Designing an antibody against a ferric uptake regulator family protein

The target is a ferric uptake regulator family protein from Bacillaceae: MSTDEYLLFLKQNGYHITNQRRVLISFFCDRQDAELSAQQVIDHLKNTNKRISFDTVYKNLSLFVELGFLNCREDETTKTFSLNIVDSPVYY

The starting antibody Fv, numbered sequentially along its heavy (H:) and light (L:) chains, is: VH: EVQLQQSGPELVKPGASVKISCKTSGYTFTNYNMYWVKQSLGKSLEWIGGNDYLRDKATYKQFFKGKATLTVDKSSSTAYMELRSLTSEDSAVYYCARGARFLIYLFDFWGQGTSVTVSS VL: DIVMTQSQKFMSTSVGDRVSVTCKSSQNIDSYLAWYQQKPGQSPKALIYSASTRFSGVPDHFTGSGSGTDFTLTISNVQSADLAEYFCQQIITEPTTFGGGTKLEIK

Structure prediction before any mutation:
């Protein structure tokens, strides 16, 4: 799935395409192997000159887990997020 | 293995109603939209509408509002389409089709089709 | 509603030939186009999505191309099993709409 395909999904389901949602989706699409905490995501985004709050990032990451864009894994005290790679449908 | 198994053929008289079932297996029913498509003899495919899993409601092409009623039974992983006030124009093969996970109007799996014949 | 036009209703060809099935949309749909194959007596099966991406298991002699309003399904080295009707579909805007279909006959 490309960034544009995820954004189309949001639009088709009545979600607003905010700049943070665009940036977060593009971030994970560029890092398909990554498994990152919310703090690691924020730290990376600050390096690209973005003003962003932890609460807003966490809310959007949680939404993307709910929608199935991201997987969430928890190790005792830390939640990490990774892109959910969905296999292509099989032709019979 | 994803399967969409539709109910059998219907031969009915004008003015009657029919209810077609689409029983699913091999995937999480509530994570995908379910759609219905009409194919009249010698004609193309026409989208009727579908059940939106995120909003838990049906949507319809304008022409089919009042003709079709789309419901789901989550406990049995089954979708239903009821067609009312049947006329000869309703004679067709009807398919259920699953929307893909994220490209929601991409129909990645189809039922085998249900023939509906309306004859006087 | 977006109108999808397949200008050729019938195409006749021979095994080993190369054929192109065309599809035109009434407005820009970027690359949000799917192709389906329907063999006689069967339900449609998805072949290609996003204009050019084959479904897993689809033979590589099926190639999709195009963007915007003009799209092509190319079948190289046609086989007898390719006897089918082919439909395009725009998948960007509700209501989703299909082309009229192109029946490929194999001589």
């Amino acid at each position: 799935m490309s960034t544009d395909e995820y954004l189309l999904f949001l639009k088709q389901n009545g979600y607003h395409i905010t700049n943070q949602r665009r940036v977060l989706i593009s971030f994970f699409c560029d890092r398909q192997d990554a498994e990152l905490s919310a703090q690691q995501v924020i730290d990376h985004l600050k390096n690209t000159n973005k003003r962003i709050s932890f609460d807003t990032v966490y809310k959007n990451l949680s939404l993307f887990v709910e929608l199935g864009f991201l997987n969430c894994r928890e190790d005792e005290t830390t939640k990490t997020f990774s892109l959910n790679i969905v296999d292509s449908p099989v032709y019979y | 293995e994803v399967q969409l198994q539709q109910s059998g053929p219907e031969l009915v008289k004008p003015g009657a109603s029919v209810k077609i079932s689409c029983k699913t297996s091999g995937y999480t029913f509530t994570n995908y939209n379910m759609y219905w498509v009409k194919q009249s003899l010698g004609k193309s495919l026409e989208w009727i509408g579908g059940n939106d899993y995120l909003r838990d409601k049906a949507t319809y092409k304008q022409f089919f509002k009042g003709k079709a009623t789309l419901t789901v039974d989550k406990s049995s992983s089954t979708a239903y389409m009821e067609l009312r006030s049947l006329t000869s124009e309703d004679s067709a093969v009807y398919y259920c089709a699953r929307g893909a996970r994220f490209l929601i109007y991409l129909f990645d799996f189809w039922g085998q089709g249900t023939s509906v014949t309306v004859s006087s | 509603d977006i109108v999808m036009t397949q200008s050729q209703k019938f195409m006749s060809t021979s095994v080993g030939d190369r054929v192109s099935v065309t599809c035109k949309s009434s407005q820009n749909i970027d690359s949000y186009l799917a192709w389906y194959q329907q063999k006689p007596g069967q339900s449609p099966k998805a072949l290609i999505y996003s204009a050019s991406t084959r479904f897993s298991g689809v033979p590589d002699h099926f190639t999709g191309s195009g963007s915007g309003t003009d799209f092509t399904l190319t079948i190289s080295n046609v086989q007898s099993a390719d006897l089918a009707e082919y439909f395009c579909q725009q998948i960007i805007t509700e209501p989703t709409t299909f082309g009229g279909g192109t029946k490929l006959e194999i001589k």

Every structure and binding outcome here is computed, not measured.

The first mutant has tyrosine in place of L:Ser50, which hydrogen-bonds to target Glu5, and glycine in place of L:Ser56, which touches Val90 and bonds backbone to backbone with Pro89 and Tyr91 (target residues carry no prefix). Is binding preserved? No, it is predicted to fall, so the start remains the running best. The tyrosine loses the Glu5 bond, while the glycine keeps the backbone bonds but releases Val90. Either loss could matter.

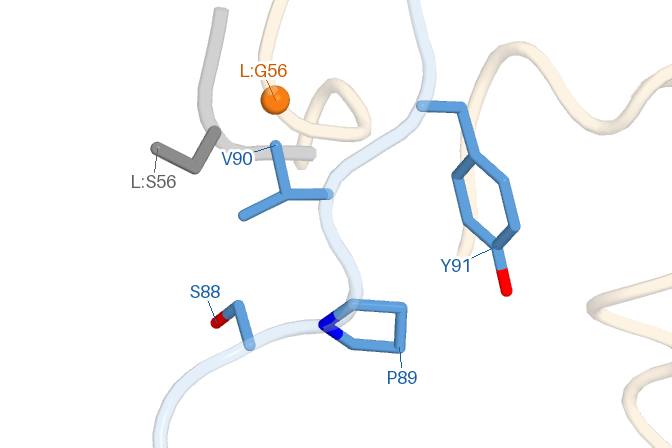
Glycine (new, orange) in place of L:Ser56 (old, gray), with target residues Ser88 to Tyr91 in blue. Each close-up shows one of several predicted models, with close polar atoms joined by dashes; a bond that most other predictions lack is treated as absent in the text.

L:Tyr32 rests against Leu8, and L:Phe55 against Pro89. Is phenylalanine in place of L:Tyr32, with valine in place of L:Phe55, harmful or helpful to the complex? Helpful, the prediction says, and both swaps are carried forward. L:Phe32 covers Asp4, Glu5 and Leu8, while L:Val55 reaches Pro89, Val90 and Tyr91. The smaller valine may let the target's tail settle closer.

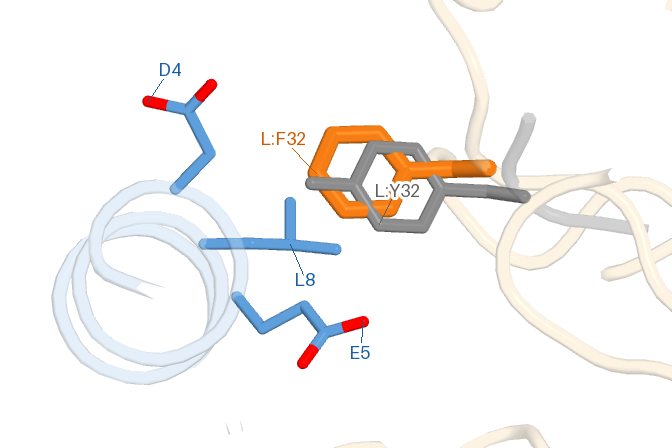
Phenylalanine in place of L:Tyr32, beside Asp4, Glu5 and Leu8.

H:Leu54 touches Phe9, Asn13 and Leu67; H:Phe102 sits among Met1, Tyr6, Phe9, Gly68 and Phe69; L:Phe32 has the contacts just described. May I ask whether tyrosine in place of H:Leu54, glycine in place of H:Phe102 and tyrosine in place of L:Phe32 are bad news? Yes, predicted binding is far worse, and the swaps are dropped. No reliable arrangement of the complex emerges, though glycine plausibly leaves a hydrophobic patch uncovered.

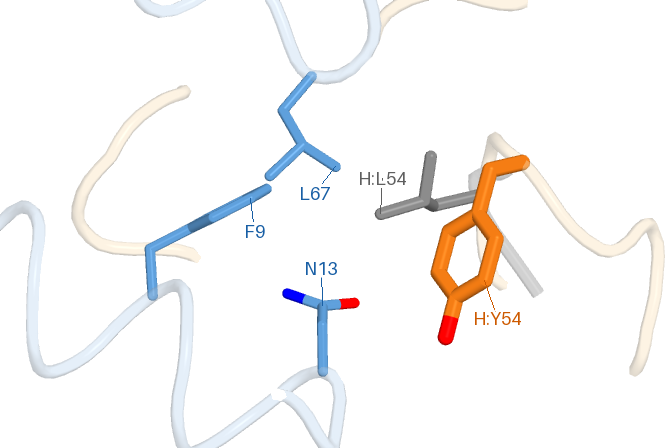
Tyrosine in place of H:Leu54, overlaid on the earlier pose beside Phe9, Asn13 and Leu67.

L:Ser31 makes no lasting contact with the target. Is binding preserved with lysine in its place? Preserved and improved in the model, giving a new running best. L:Lys31 hydrogen-bonds to Ser2. Its reach and positive charge may suit the acidic start of the target's first helix, although a useful contact need not be an essential one.

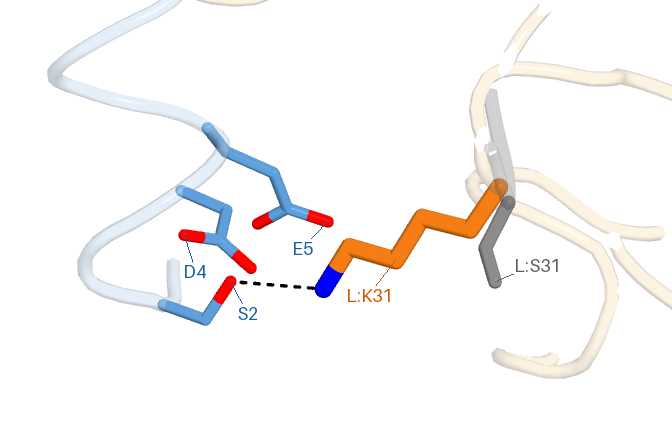
Lysine in place of L:Ser31, beside Ser2, Asp4 and Glu5.

At this stage H:Phe109 has no steady partner, L:Phe32 covers Asp4, Glu5 and Leu8, and the L:Ile91 backbone bonds to Gln12. Do isoleucine in place of H:Phe109, glutamate in place of L:Phe32 and threonine in place of L:Ile91 harm or help? They greatly harm predicted binding and are discarded. The antibody shifts, keeping the Gln12 bond and gaining tail contacts but losing hydrogen bonds to Ser2 and Glu5. L:Glu32 retains only Leu8, probably repelled by Asp4 and Glu5.

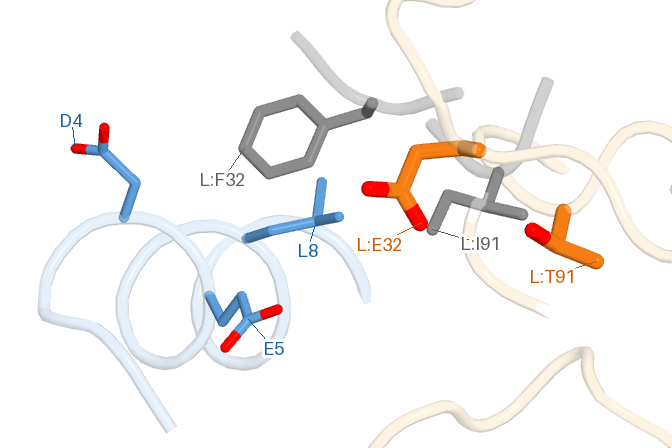
Glutamate in place of L:Phe32 and threonine in place of L:Ile91, with Asp4, Glu5 and Leu8.

H:Tyr32 grazes Val86, H:Asp52 grazes Asn13, and H:Phe102 occupies the patch around Tyr6 and Phe69. Are histidine in place of H:Tyr32, asparagine in place of H:Asp52 and isoleucine in place of H:Phe102 bad news? No, they are good news for computed binding, and this becomes the running best. H:Asn52 hydrogen-bonds to Asn13, H:Ile102 fits against Met1, Glu5, Tyr6 and Phe69, and H:His32 brushes Asp87. L:Lys31 also gains a salt bridge to Glu5, and L:Tyr49 meets Met1. The overall fit may be better, but no single swap can claim the credit.

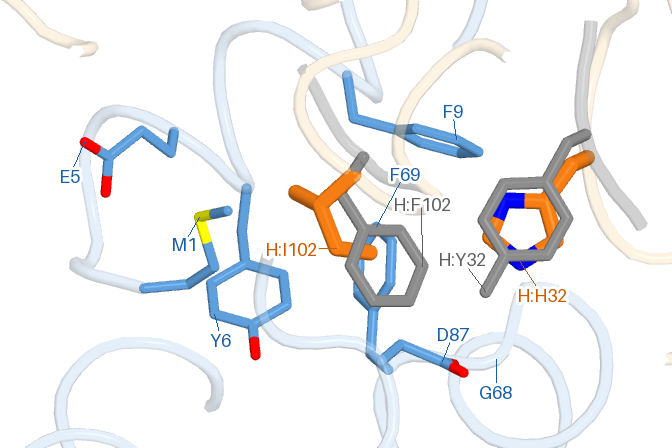
Isoleucine in place of H:Phe102 and histidine in place of H:Tyr32, with Met1, Tyr6, Phe69 and Asp87.

L:Ile92 hydrogen-bonds to Gln12 through its backbone. Does binding survive aspartate in its place? Yes, predicted binding is essentially preserved, but without a gain the swap is not kept. The bond persists, presumably because it does not depend on the side chain.

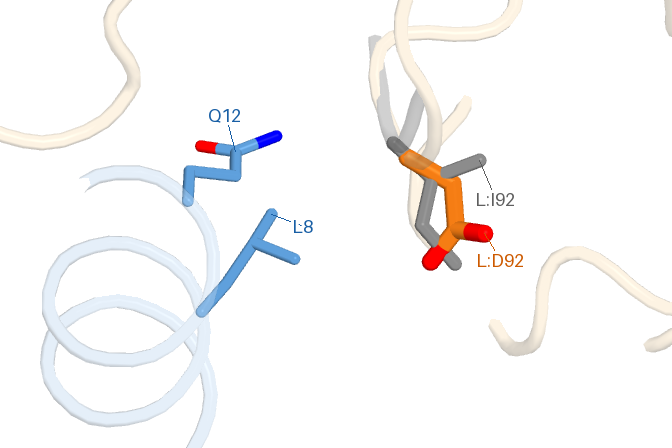
Aspartate in place of L:Ile92, beside Leu8 and Gln12.

H:Ile102 contacts Met1, Glu5, Tyr6 and Phe69, while L:Ser56 bonds to the Tyr91 backbone. Is asparagine in place of H:Ile102, with glycine in place of L:Ser56, harmful or helpful? Very harmful in the model, so neither stays. The asparagine keeps only Met1, the glycine loses the backbone bond, and H:Leu103 and L:Tyr49 leave Met1. A polar amide probably suits this greasy patch poorly, though the glycine may share the blame.

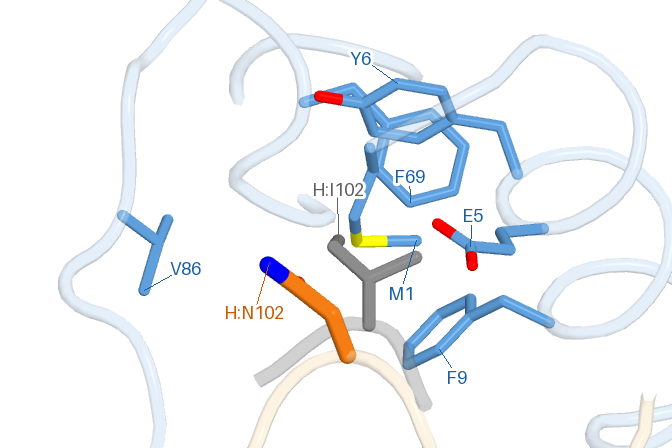
Asparagine in place of H:Ile102, with Met1, Tyr6, Phe9 and Phe69.

H:Leu54 lies against Phe9, Asn13 and Leu67. Would you say threonine in its place is bad news? It is predicted to be neither good nor bad, and the running best stands. Threonine touches only Asn13, and H:Arg55 loses its bond to that residue's backbone, suggesting that the lost contacts contribute little.

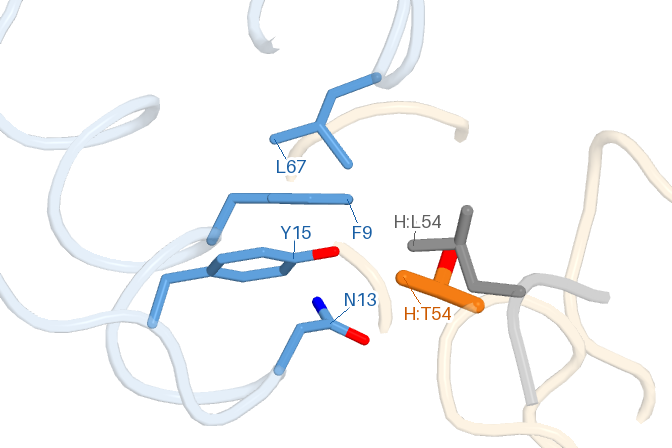
Threonine in place of H:Leu54, with Phe9, Asn13, Tyr15 and Leu67.

H:Tyr105 leans on Gln12, H:Asp108 skims Pro89, and L:Tyr49 touches Met1. Is binding preserved with glutamate in place of H:Tyr105, asparagine in place of H:Asp108 and asparagine in place of L:Tyr49? No, it is expected to drop sharply, and the mutant is set aside. The modelled complex is too uncertain to show why, although removing both rings may cost useful packing.

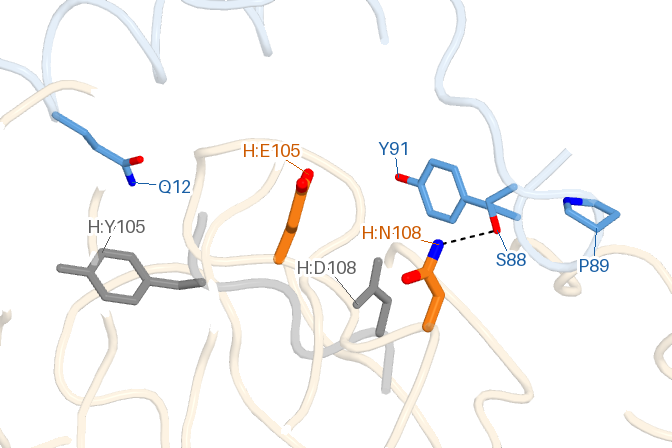
Asparagine in place of H:Asp108 and glutamate in place of H:Tyr105, with Gln12, Pro89 and Tyr91.

H:Arg101 makes only glancing contacts, H:Leu103 touches Met1 and Glu5, and L:Lys31 bonds with Ser2, Asp4 and Glu5. Do lysine in place of H:Arg101, tryptophan in place of H:Leu103 and phenylalanine in place of L:Lys31 harm or help? The predicted harm is large, and none is kept. Tryptophan adds a Glu5 hydrogen bond and reaches Pro89, but L:Phe31 cannot form salt bridges, H:Ile102 loses Glu5, and L:Tyr49 loses Met1. The bulky tryptophan may crowd its neighbours.

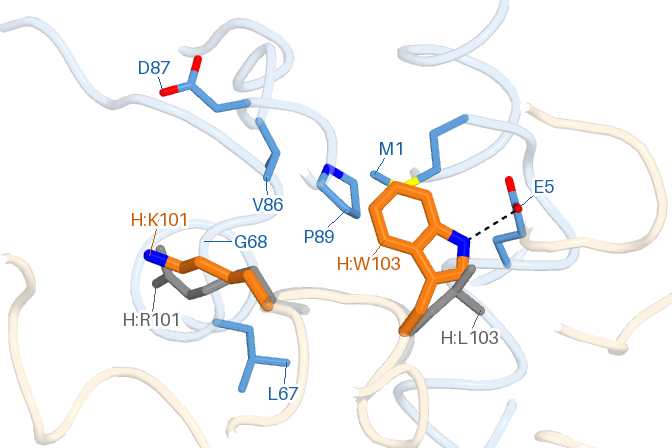
Tryptophan in place of H:Leu103 and lysine in place of H:Arg101, with Met1, Glu5, Val86 and Pro89.

H:Arg55 bonds to the Asn13 backbone, and L:Tyr49 rests on Met1. May I ask whether serine in place of H:Arg55, with phenylalanine in place of L:Tyr49, is bad news? No, computed binding hardly changes, and the running best stays. Serine lets go of the target while phenylalanine keeps Met1, so both the arginine's bond and the tyrosine's hydroxyl appear dispensable.

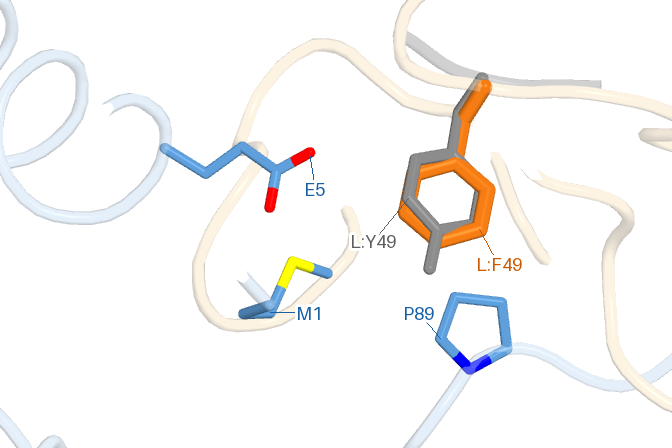
Phenylalanine in place of L:Tyr49, beside Met1, Glu5 and Pro89.

H:Ile102 fills its hydrophobic patch, H:Phe109 now meets Tyr92, and L:Val55 lines Pro89 to Tyr91. Is binding preserved with threonine in place of H:Ile102, proline in place of H:Phe109 and alanine in place of L:Val55? No, the model has it reduced, so these are dropped. Threonine keeps Met1 and Tyr6 but loses Glu5 and Phe69, and neither proline nor alanine holds the tail. Lost nonpolar packing is the likely cost.

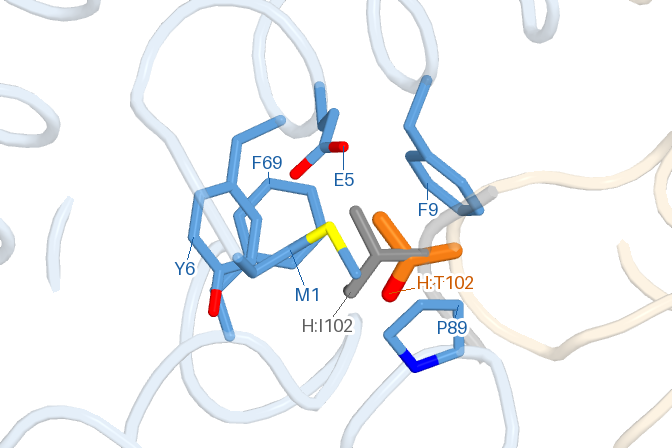
Threonine in place of H:Ile102, with Met1, Glu5, Tyr6 and Phe69.

H:Arg55 bonds to Asn13, and L:Phe32 spans Asp4, Glu5 and Leu8. Is lysine in place of H:Arg55, with tyrosine in place of L:Phe32, harmful or helpful? Neither; the prediction is roughly neutral, and the pair is not adopted. Lysine touches Asn13 without the bond, while tyrosine keeps Leu8 and bonds to the Asp4 backbone. Either ring seems acceptable, hinting that L:Val55 mattered more in the earlier paired gain.

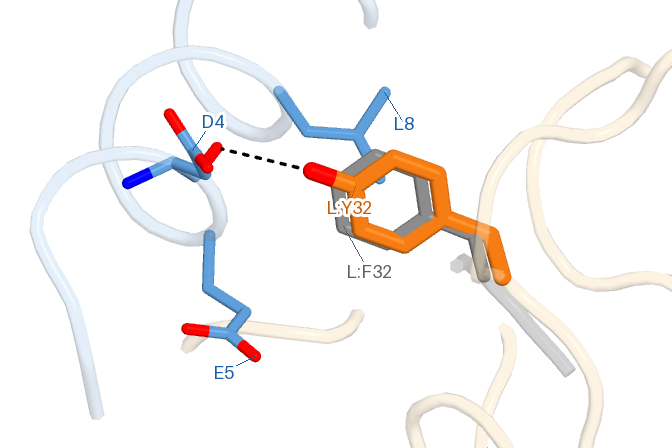
Tyrosine in place of L:Phe32, beside Asp4, Glu5 and Leu8.

H:Leu103 sits against Met1 and Glu5, and L:Ser56 pairs with the Tyr91 backbone. Is tyrosine in place of H:Leu103, with glycine in place of L:Ser56, bad news? Yes, very bad for predicted binding, and both are discarded. Tyrosine bonds to Glu5 and glycine to Pro89 and Tyr91, yet L:Lys31 loses Ser2 and L:Tyr49 loses Met1. Crowding by the ring, or glycine's flexibility, may outweigh the added hydrogen bonds.

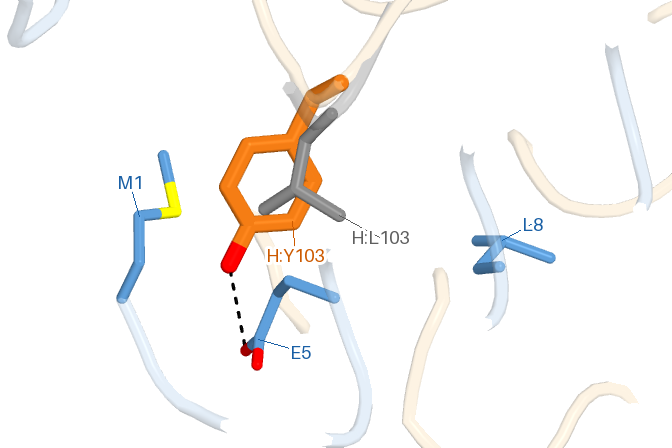
Tyrosine in place of H:Leu103, beside Met1, Glu5 and Leu8.

H:Tyr53 brushes Leu67, L:Phe32 covers Asp4, Glu5 and Leu8, and L:Ser50 bonds to Glu5. Does binding hold with serine in place of H:Tyr53, leucine in place of L:Phe32 and threonine in place of L:Ser50? No, it is computed to be much weaker, and the running best stands. Threonine keeps the bond, but serine has no stable contact, leucine reaches only Leu8, and L:Lys31 loses Ser2 and Glu5. A flat ring may support this cluster better than leucine does.

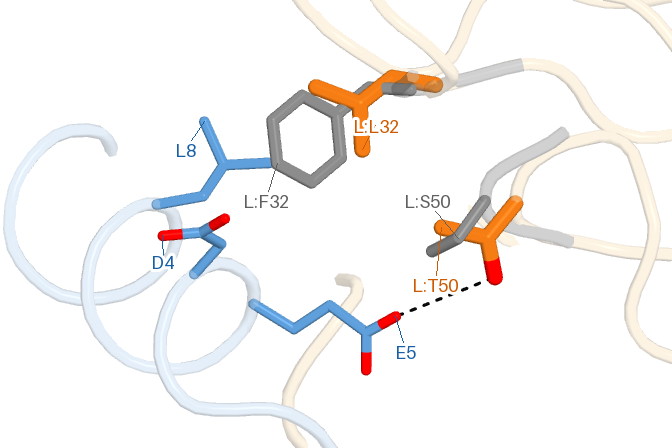
Leucine in place of L:Phe32 and threonine in place of L:Ser50, with Asp4, Glu5 and Leu8.

H:Phe109 touches Tyr92, and L:Lys31 engages Ser2, Asp4 and Glu5. Is leucine in place of H:Phe109, with asparagine in place of L:Lys31, harmful or helpful? Neither, by prediction, so nothing is carried forward. Both new residues lack steady target contacts. Given lysine's earlier benefit, the contacts do not explain this tolerance.

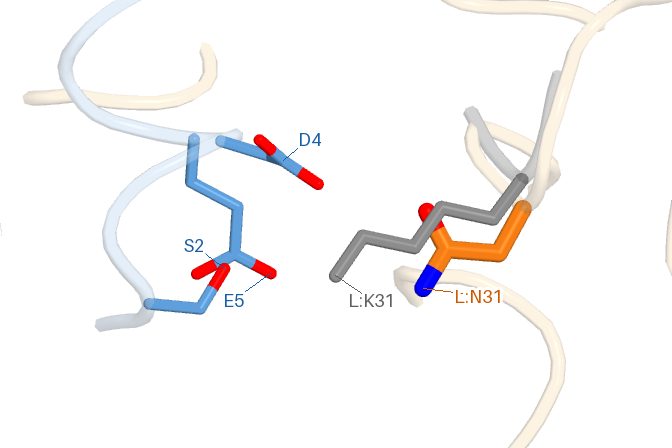
Asparagine in place of L:Lys31, with Ser2, Asp4 and Glu5.

H:Leu54 meets Phe9, Asn13 and Leu67, while H:Tyr105 presses on Gln12 and L:Thr93 grazes it. May I ask whether tyrosine in place of H:Leu54, threonine in place of H:Tyr105 and histidine in place of L:Thr93 are bad news? Yes, predicted binding weakens, and they are dropped. H:Tyr54 keeps leucine's partners, but H:Thr105 scarcely reaches Gln12, L:His93 loses touch, and H:Arg55 loses its Asn13 bond. Thinner packing around Gln12 may contribute.

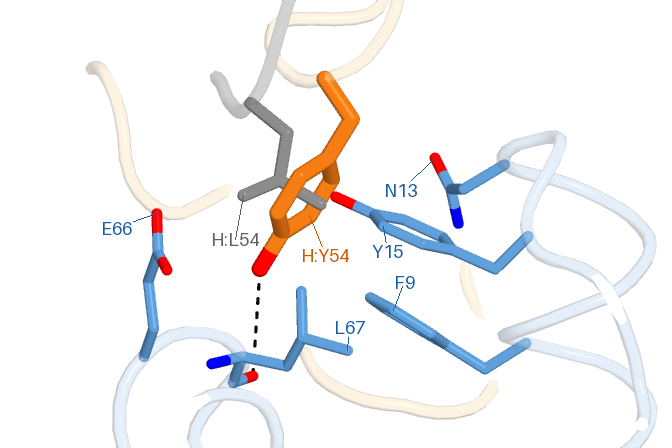
Tyrosine in place of H:Leu54, with Phe9, Asn13, Tyr15 and Leu67.

The overall best carries H:His32, H:Asn52, H:Ile102, L:Lys31, L:Phe32 and L:Val55. Its interface is modelled with confidence, and it is predicted to bind far better than the start: VH: EVQLQQSGPELVKPGASVKISCKTSGYTFTNHNMYWVKQSLGKSLEWIGGNNYLRDKATYKQFFKGKATLTVDKSSSTAYMELRSLTSEDSAVYYCARGARILIYLFDFWGQGTSVTVSS VL: DIVMTQSQKFMSTSVGDRVSVTCKSSQNIDKFLAWYQQKPGQSPKALIYSASTRVSGVPDHFTGSGSGTDFTLTISNVQSADLAEYFCQQIITEPTTFGGGTKLEIK

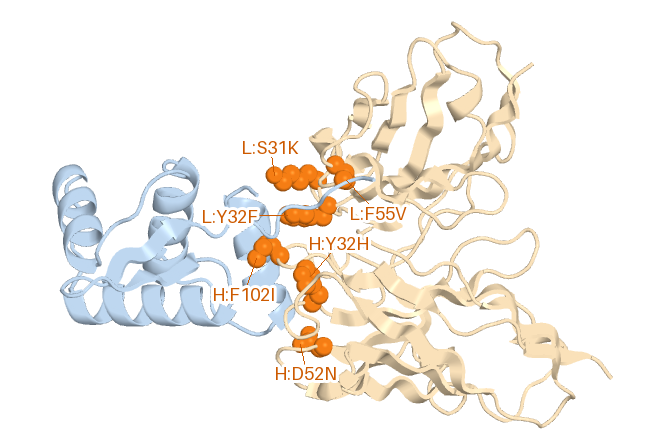
The final complex, with the target pale blue, the antibody pale orange and the changed side chains as orange spheres.

Around the target's first helix, the predictions favor a substantial hydrophobic residue such as H:Ile102 against Met1, Tyr6 and Phe69, with the moderately sized H:Leu103 beside it. They favor L:Phe32 or tyrosine over Leu8, a small hydrogen-bond donor like L:Ser50 at Glu5, and L:Lys31 near Asp4 and Glu5, though asparagine appears tolerable there. Farther along, H:Ile104, H:Tyr105 and the backbones of L:Ile91 and L:Ile92 surround Gln12, and the neutral amide of H:Asn52 meets Asn13. The target's tail is held by compact L:Val55, the L:Ser56 backbone and light-chain framework residues around Tyr91. There is room to vary the side chains of H:Leu54, H:Arg55 and L:Ile92.

The predictions discourage glycine or polar residues in place of H:Ile102, large rings in place of H:Leu103, glycine in place of L:Ser56, and removing the rings of L:Phe32 or H:Tyr105. Each of these cautions rests on mutants with several swaps, so the cost of any one alone remains an inference.